A flat stretch of β-sheet poses an awkward chemical problem: a binder must cover exposed aromatic and aliphatic side chains while accommodating the charges around their rim. The surface here belongs to the capsular polysaccharide assembling protein CapF C-terminal domain-containing protein from the Microgenomates group, and the binder is a helical miniprotein of 65 residues. Every structure and binding outcome described here is computed, not measured.

Target: MKPALLNPTYIRRDKRGDFFEMLNGSNWENLSYGKMKKGAVIGNHYHKKTYVFFFILSGSATVVTLNVKTSAGDSFTLSDNEGIWFEPYVTHAVVFKKESMFLMGKSIAYDKDNPDTYEYMVVEGK

Starting binder: MKIEFTEDMSEEEKELVRELNEKFREVREKYEKDPKFTESDEFVEFLIFFLEYQKFLFEVKKRRQ

Folding the sequences together gives this model.
């Protein structure tokens, strides 16, 4: 039997680009990808329980982080085949330096009633 | 933090990571050649592979904490 083709469980299309959640199951069964234009900004939030794996497959982005408990901040660039963990309480924004495709995984499934997402701006823009 | 190979991995784990990175490079090249690669069954199979990779990396990350 062939593997079943995944269909998106959620799609967002806007000025920044496209985002596709391809799987939203139990723990570590949340998987998404996105295609973003140069200059797009995503994130500006943190989680209290969820670890996020964020991975640039093709492109480049500047990542700006701040731990909201310790006030420790960081800024660095991800390029092709580079990724990062966004840990709980680390607000993060991703600023795409060029047209990019990224992968994203989450340790806890998205629950629209309790999304574990808390807005906290570190980079202006959208 | 960027994802890094660490000295606390066994040689078998380091070899697995090298093989996984080669797979990511291959998929990146296919995507860059044809952005519609994301519509293919092969890309979906890669996403399933990526799930197992991120679980492995999380386990390694937890050992370092």
């Amino acid at each position: 039997m062939k593997p079943a083709l995944l269909n998106p469980t959620y799609i967002r299309r806007d000025k920044r680009g496209d985002f596709f959640e391809m799987l939203n199951g139990s723990n570590w069964e949340n998987l998404s990808y996105g295609k973003m234009k140069k200059g797009a900004v995503i994130g500006n939030h943190y989680h209290k329980k969820t670890y996020v794996f964020f991975f640039i497959l093709s492109g480049s982005a500047t990542v700006v982080t701040l731990n909201v408990k310790t006030s420790a901040g960081d800024s660095f660039t991800l390029s092709d085949n580079e990724g990062i963990w966004f840990e709980p309480y680390v607000t993060h924004a991703v600023v795409f330096k060029k047209e990019s495709m990224f992968l994203m995984g989450k340790s806890i499934a998205y629950d629209k009633d309790n999304p574990d997402t808390y807005e906290y701006m570190v980079v202006e823009g959208k | 933090m960027k994802i890094e190979f660490t000295e606390d991995m066994s040689e078998e784990e380091k070899e697995l990571v090298r093989e996984l990175n080669e797979k990511f490079r291959e998929v990146r090249e296919k995507y860059e050649k044809d952005p519609k690669f994301t519509e293919s069954d092969e890309f979906v199979e890669f996403l399933i592979f990526f799930l197992e990779y991120q679980k492995f990396l999380f386990e390694v990350k937890k050992r370092r904490q």

The first step makes the swaps R28Q and L51F. The binder's Arg28 lies against target Leu57 and Ser58 and salt-bridges Asp80, while its Leu51 grazes target Leu23, Trp28, Glu29 and Leu31. The pair is predicted to impair binding severely, and no reliable pose emerges. Losing the charge pair could be responsible, as could the bulkier ring.

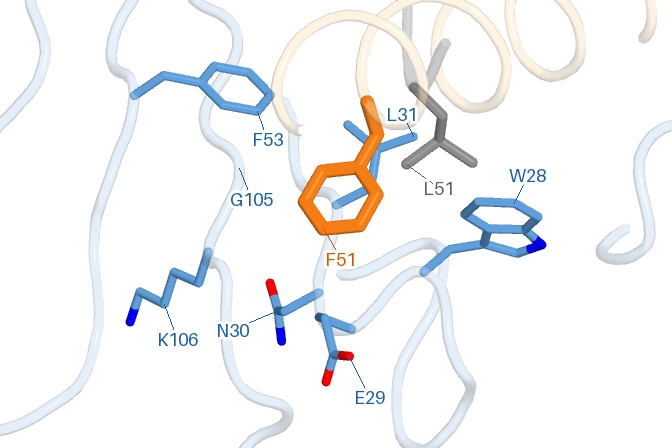
L51F near target Trp28, Glu29 and Leu31, with the old side chain gray, the new one orange and target residues blue. Each close-up shows one of several predicted models, with close polar atoms joined by dashes; the text counts only contacts that most of the models share.

Next come E45M and F58L, in the binder's third helix, where Glu45 touches target Pro3 and Phe58 meets Trp28, Tyr51 and Trp85. Predicted binding is impaired. Met45 keeps Pro3, but Leu58 trades Trp28 for Ser107, suggesting that leucine spans this aromatic cluster less well.

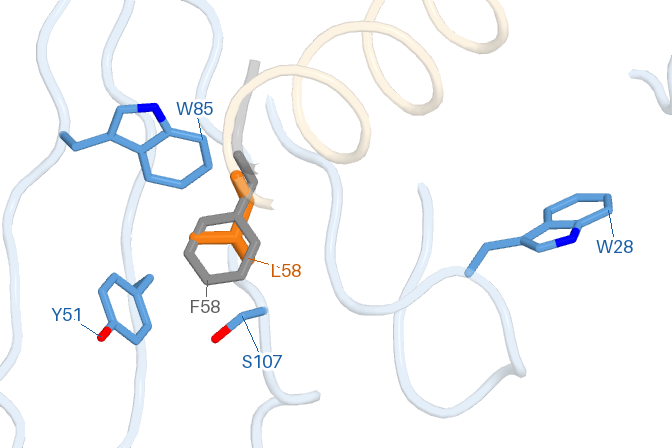
F58L among target Trp28, Tyr51, Trp85 and Ser107.

Q54K and L57F alter two binder residues resting on target Phe53, with Gln54 also reaching Trp28 and Gly105. Together they are predicted to impair binding greatly. Lys54 finds a salt bridge to target Glu29 but leaves Trp28, and Phe57 only brushes Phe53. The charge pair apparently cannot repay the lost packing.

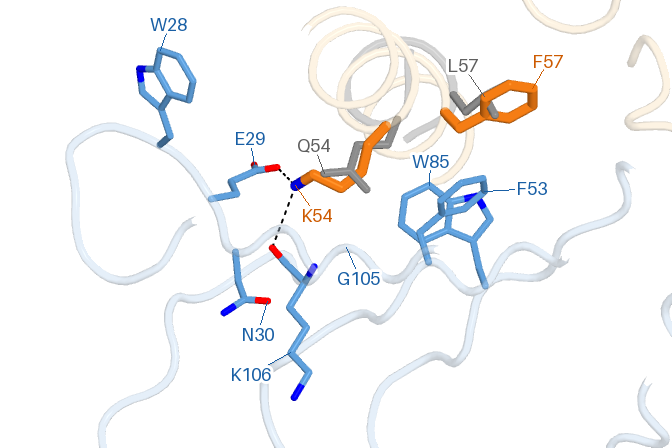
Q54K and L57F near target Trp28, Glu29 and Phe53.

K2R and I3L change the binder's N-terminus. Lys2 pairs with target Glu82, and Ile3 contacts Phe53 and Gly83, with a backbone hydrogen bond to the latter. Predicted binding is essentially unchanged. Both new residues merely skim target Asn81, so the original contacts seem dispensable. The starting sequence remains the best design so far.

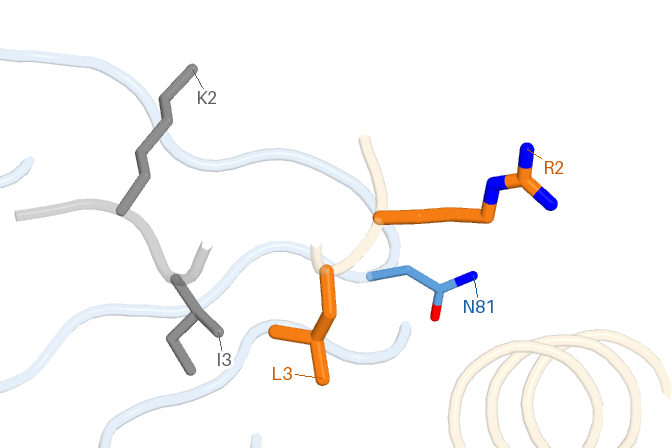
K2R and I3L beside target Asn81, with the old binder laid onto the new pose.

R28F and E45L replace the binder's salt-bridge partner for target Asp80 and its contact with Pro3. The prediction is a steep impairment of binding, without a dependable pose. Phenylalanine, like glutamine earlier, cannot offset aspartate's charge, though neither swap is tested alone.

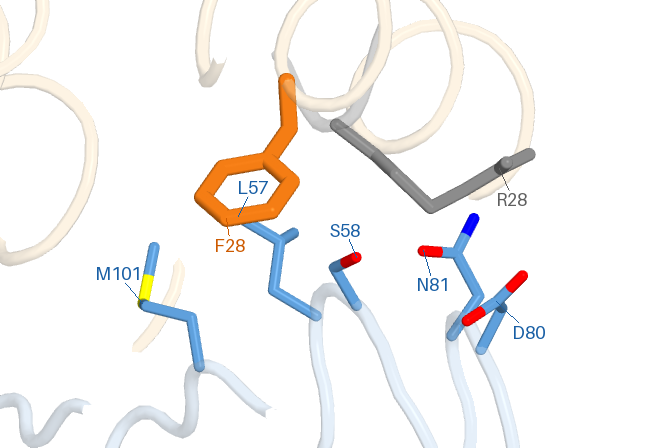
R28F near target Leu57, Ser58 and Asp80, with the variant laid onto the earlier pose.

The following step combines F46W with F58L. The binder's Phe46 sits on target Leu103, and Phe58 on the aromatic cluster. Binding is predicted to be badly impaired, and the binder cannot be placed with confidence. Since Leu58 previously allowed a pose, the large indole at 46 may add crowding.

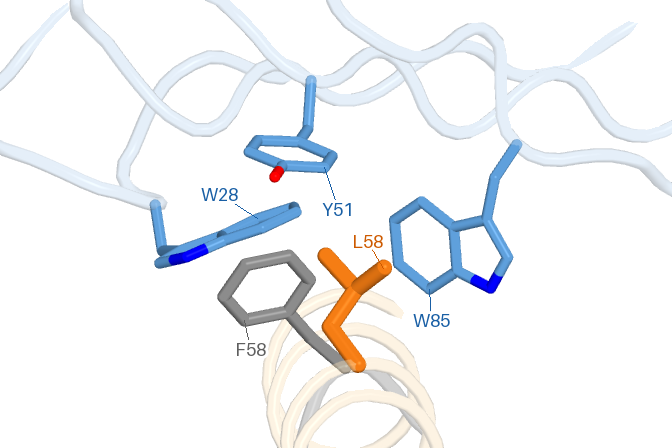
F58L beside target Trp28, Tyr51 and Trp85, with the variant laid onto the earlier pose.

I3A and L47V shorten the binder's Ile3, on target Phe53 and Gly83, and Leu47, on Met22 and Leu31. This too is predicted to impair binding sharply, leaving no trustworthy complex. Position 3 has tolerated one change, so suspicion falls on valine, which reaches less far and suits helices less well.

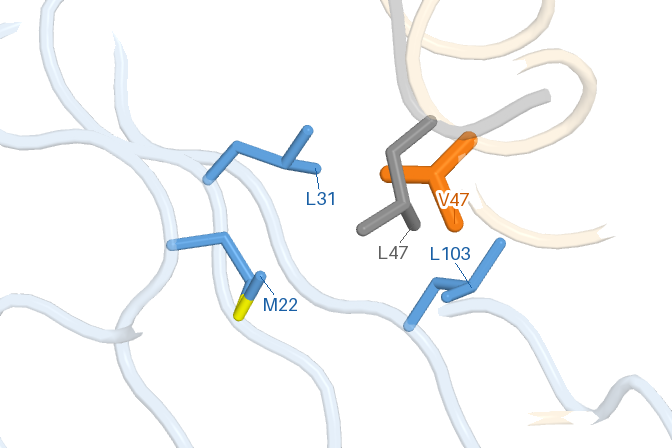
L47V facing target Met22, Leu31 and Leu103.

F46G removes the binder's ring from target Leu103, while L51F enlarges its light contact near Trp28 and Leu31. A heavy impairment of binding is predicted, with the pose unresolved. Glycine probably both leaves a gap and loosens the helix, although Phe51 has already accompanied a similar loss.

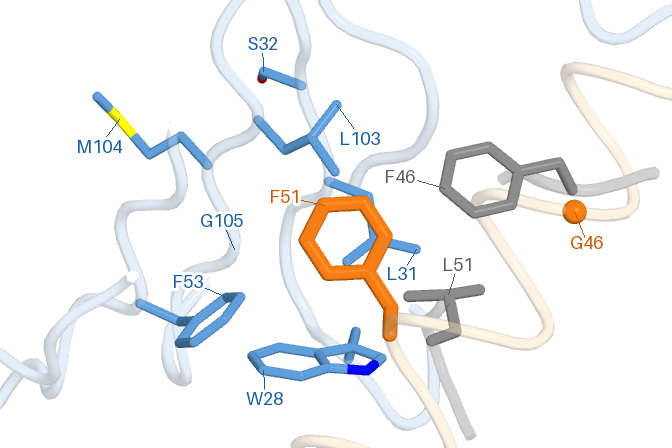
F46G and L51F near target Trp28, Leu31 and Leu103.

Then come L20F and V44Q. The binder's Leu20 has no persistent partner on the target, and Val44 rests on target Leu5 and Leu6. These swaps are predicted to improve binding, and both are carried forward. Gln44 retains that packing and hydrogen-bonds to the Leu6 backbone, and the binder's Leu47 now reaches Leu6 too. An amide plausibly suits the loop's exposed backbone, though Phe20, still without steady target contact, could help indirectly.

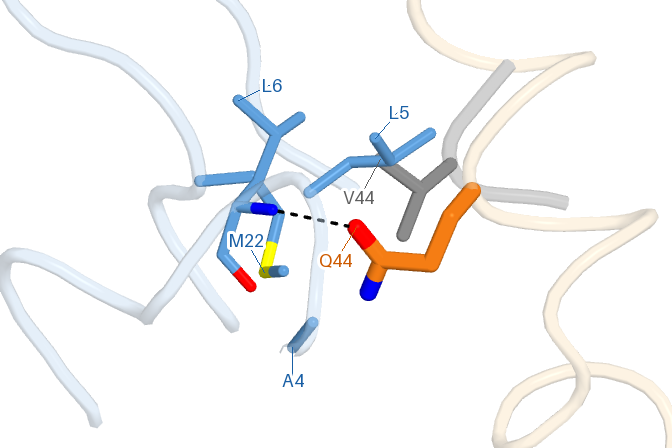
V44Q against target Leu5 and Leu6.

On this new background, E32K and F50T are tried. The binder's Glu32 hydrogen-bonds to target Ser58, close to the like charge of Asp80, and Phe50 covers Leu31, Phe53, Phe55 and Leu103. Binding is predicted to be impaired. Lys32 salt-bridges Asp80 but gives up Ser58, and Thr50 keeps only Leu103. Uncovering the hydrophobic center likely outweighs the better charge match.

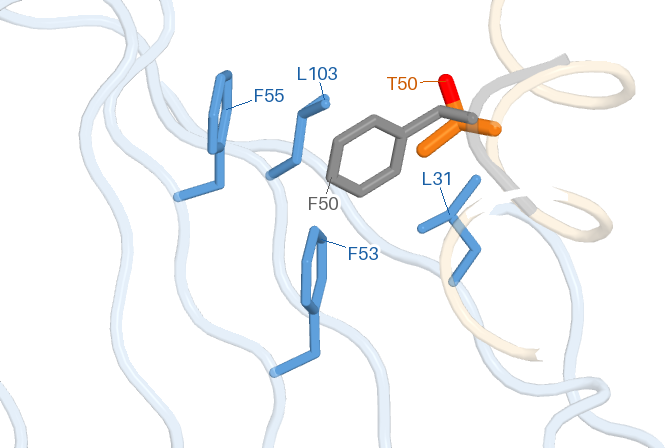
F50T over target Leu31, Phe53, Phe55 and Leu103.

E32N and F46K change the binder's partner for target Ser58 and the ring now touching Leu57 and Leu103. They are predicted to impair binding drastically, and no convincing pose forms. Burying lysine's charge among leucines is a plausible cause.

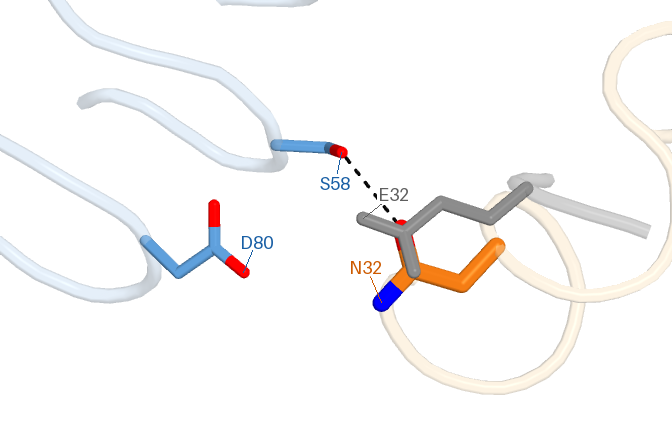
E32N beside target Ser58 and Asp80.

With K2L and F50L, the binder exchanges the lysine paired with target Glu82 and the ring over the sheet's center. The modelled effect is impaired binding. Leu2 settles on target Phe53, Gly83, Ile84 and Trp85, hydrogen-bonding backbone to backbone with Gly83, but Leu50 loses Phe53 and Phe55. Gains at the terminus seemingly cannot replace central coverage.

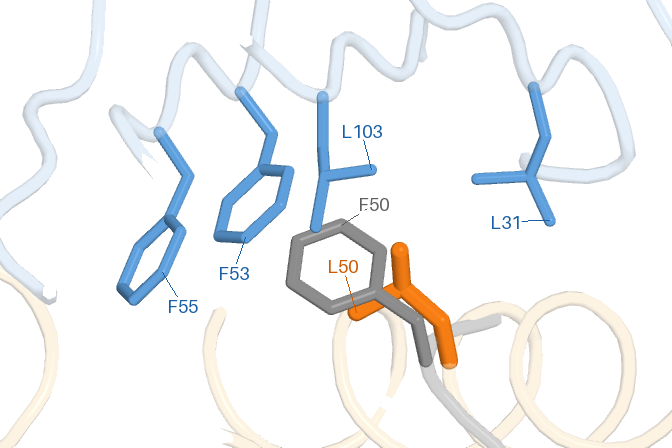
F50L over target Leu31, Phe53, Phe55 and Leu103.

F24W and E32R lie in the binder's second helix, where Phe24 touches target Phe55, Leu57 and Asn81, and Glu32 holds Ser58. Predictions show binding greatly impaired. Trp24 adds target Ile56, Leu103 and a hydrogen bond to Asn81, while Arg32 finds no lasting partner. Losing Ser58 may matter, but the contacts do not explain so large a drop.

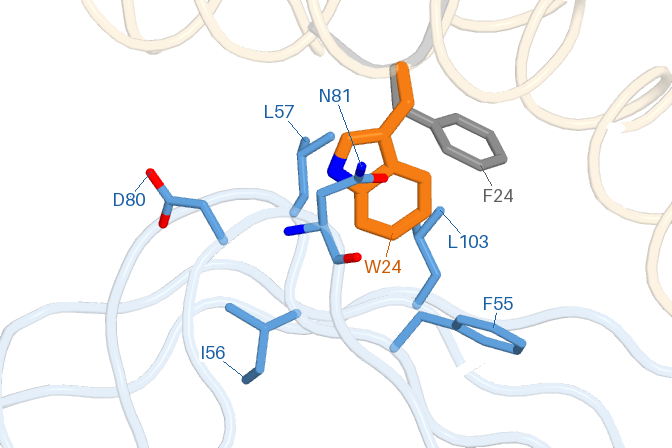
F24W near target Phe55, Ile56, Leu57, Asn81 and Leu103.

The next step pairs Q54I with F58Y. In the best design so far, Gln54 contacts target Phe53 and Gly105, and Phe58 contacts Trp28, Tyr51 and Trp85. Binding is predicted to improve, and both swaps are kept. Ile54 spans target Trp28 and Phe53, while Tyr58 holds both tryptophans but releases Tyr51. A nonpolar side chain probably fits between those rings better than an amide, though the tyrosine may share the credit.

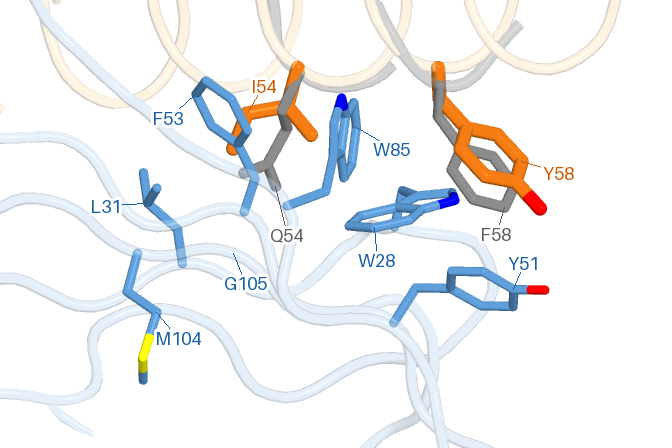
Q54I and F58Y among target Trp28, Phe53 and Trp85.

F50L and I54Q then shrink the binder's central ring and restore glutamine where isoleucine meets target Trp28 and Phe53. The combination is predicted to impair binding. Gln54 keeps both rings and hydrogen-bonds to the backbone of target Trp28 and Asn30, yet Leu50 again misses Phe55. The binder's Leu47 also leaves target Leu31, suggesting poorer central packing.

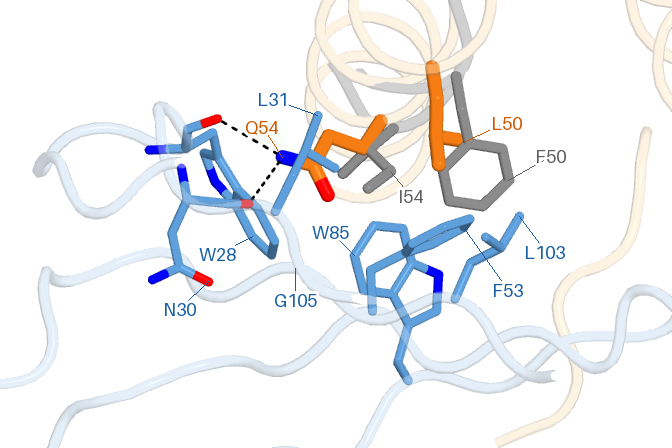
F50L and I54Q near target Trp28, Asn30, Leu31 and Phe53.

L47R and Y58R replace the binder's leucine on target Leu6, Met22, Leu31 and Tyr33, and its tyrosine on Trp28 and Trp85. Predicted binding is profoundly impaired, with no credible pose. Arginine can stack on tryptophan, but the largely nonpolar site around position 47 probably accommodates charge poorly.

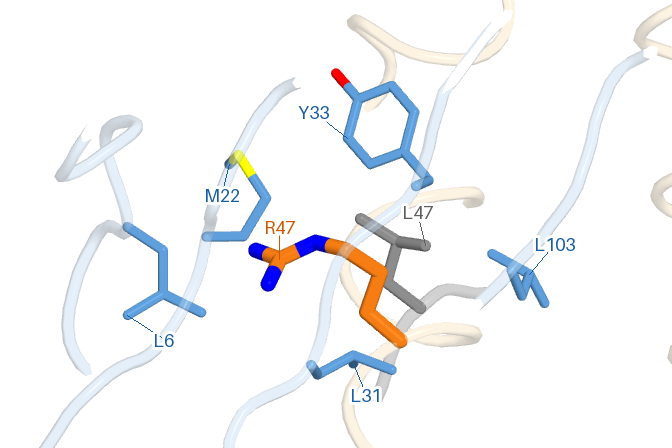
L47R facing target Leu6, Met22, Leu31 and Tyr33.

The best design overall carries L20F, V44Q, Q54I and F58Y. It has a confidently modelled interface and is predicted to bind far better than the start.

Final binder: MKIEFTEDMSEEEKELVREFNEKFREVREKYEKDPKFTESDEFQEFLIFFLEYIKFLYEVKKRRQ

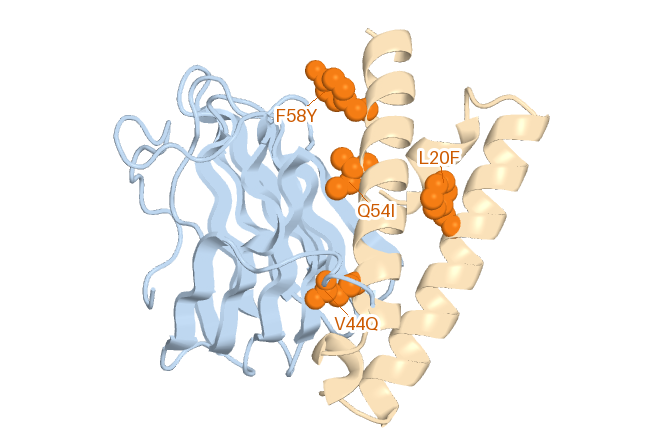
The final complex, with the target pale blue, the binder pale orange and side chains changed from the start as orange spheres.

Allowing that every swap comes paired with another, the predictions favor a hydrophobic stripe along the binder's third helix: phenylalanine at 46 on target Leu103, leucine at 47 on Met22 and Leu31, and phenylalanine at 50 reaching both Phe53 and Phe55. Beyond these, they favor isoleucine at 54 between target Trp28 and Phe53, and an aromatic ring at 58 on the tryptophans.

At the rim, the favored binder residues are polar: Arg28 for target Asp80, Glu32 for Ser58 and Gln44 for the Leu6 backbone. The binder's N-terminus appears more forgiving. The predictions argue against shrinking or charging the stripe, enlarging positions 46, 51 or 57, and trading central packing for a peripheral salt bridge.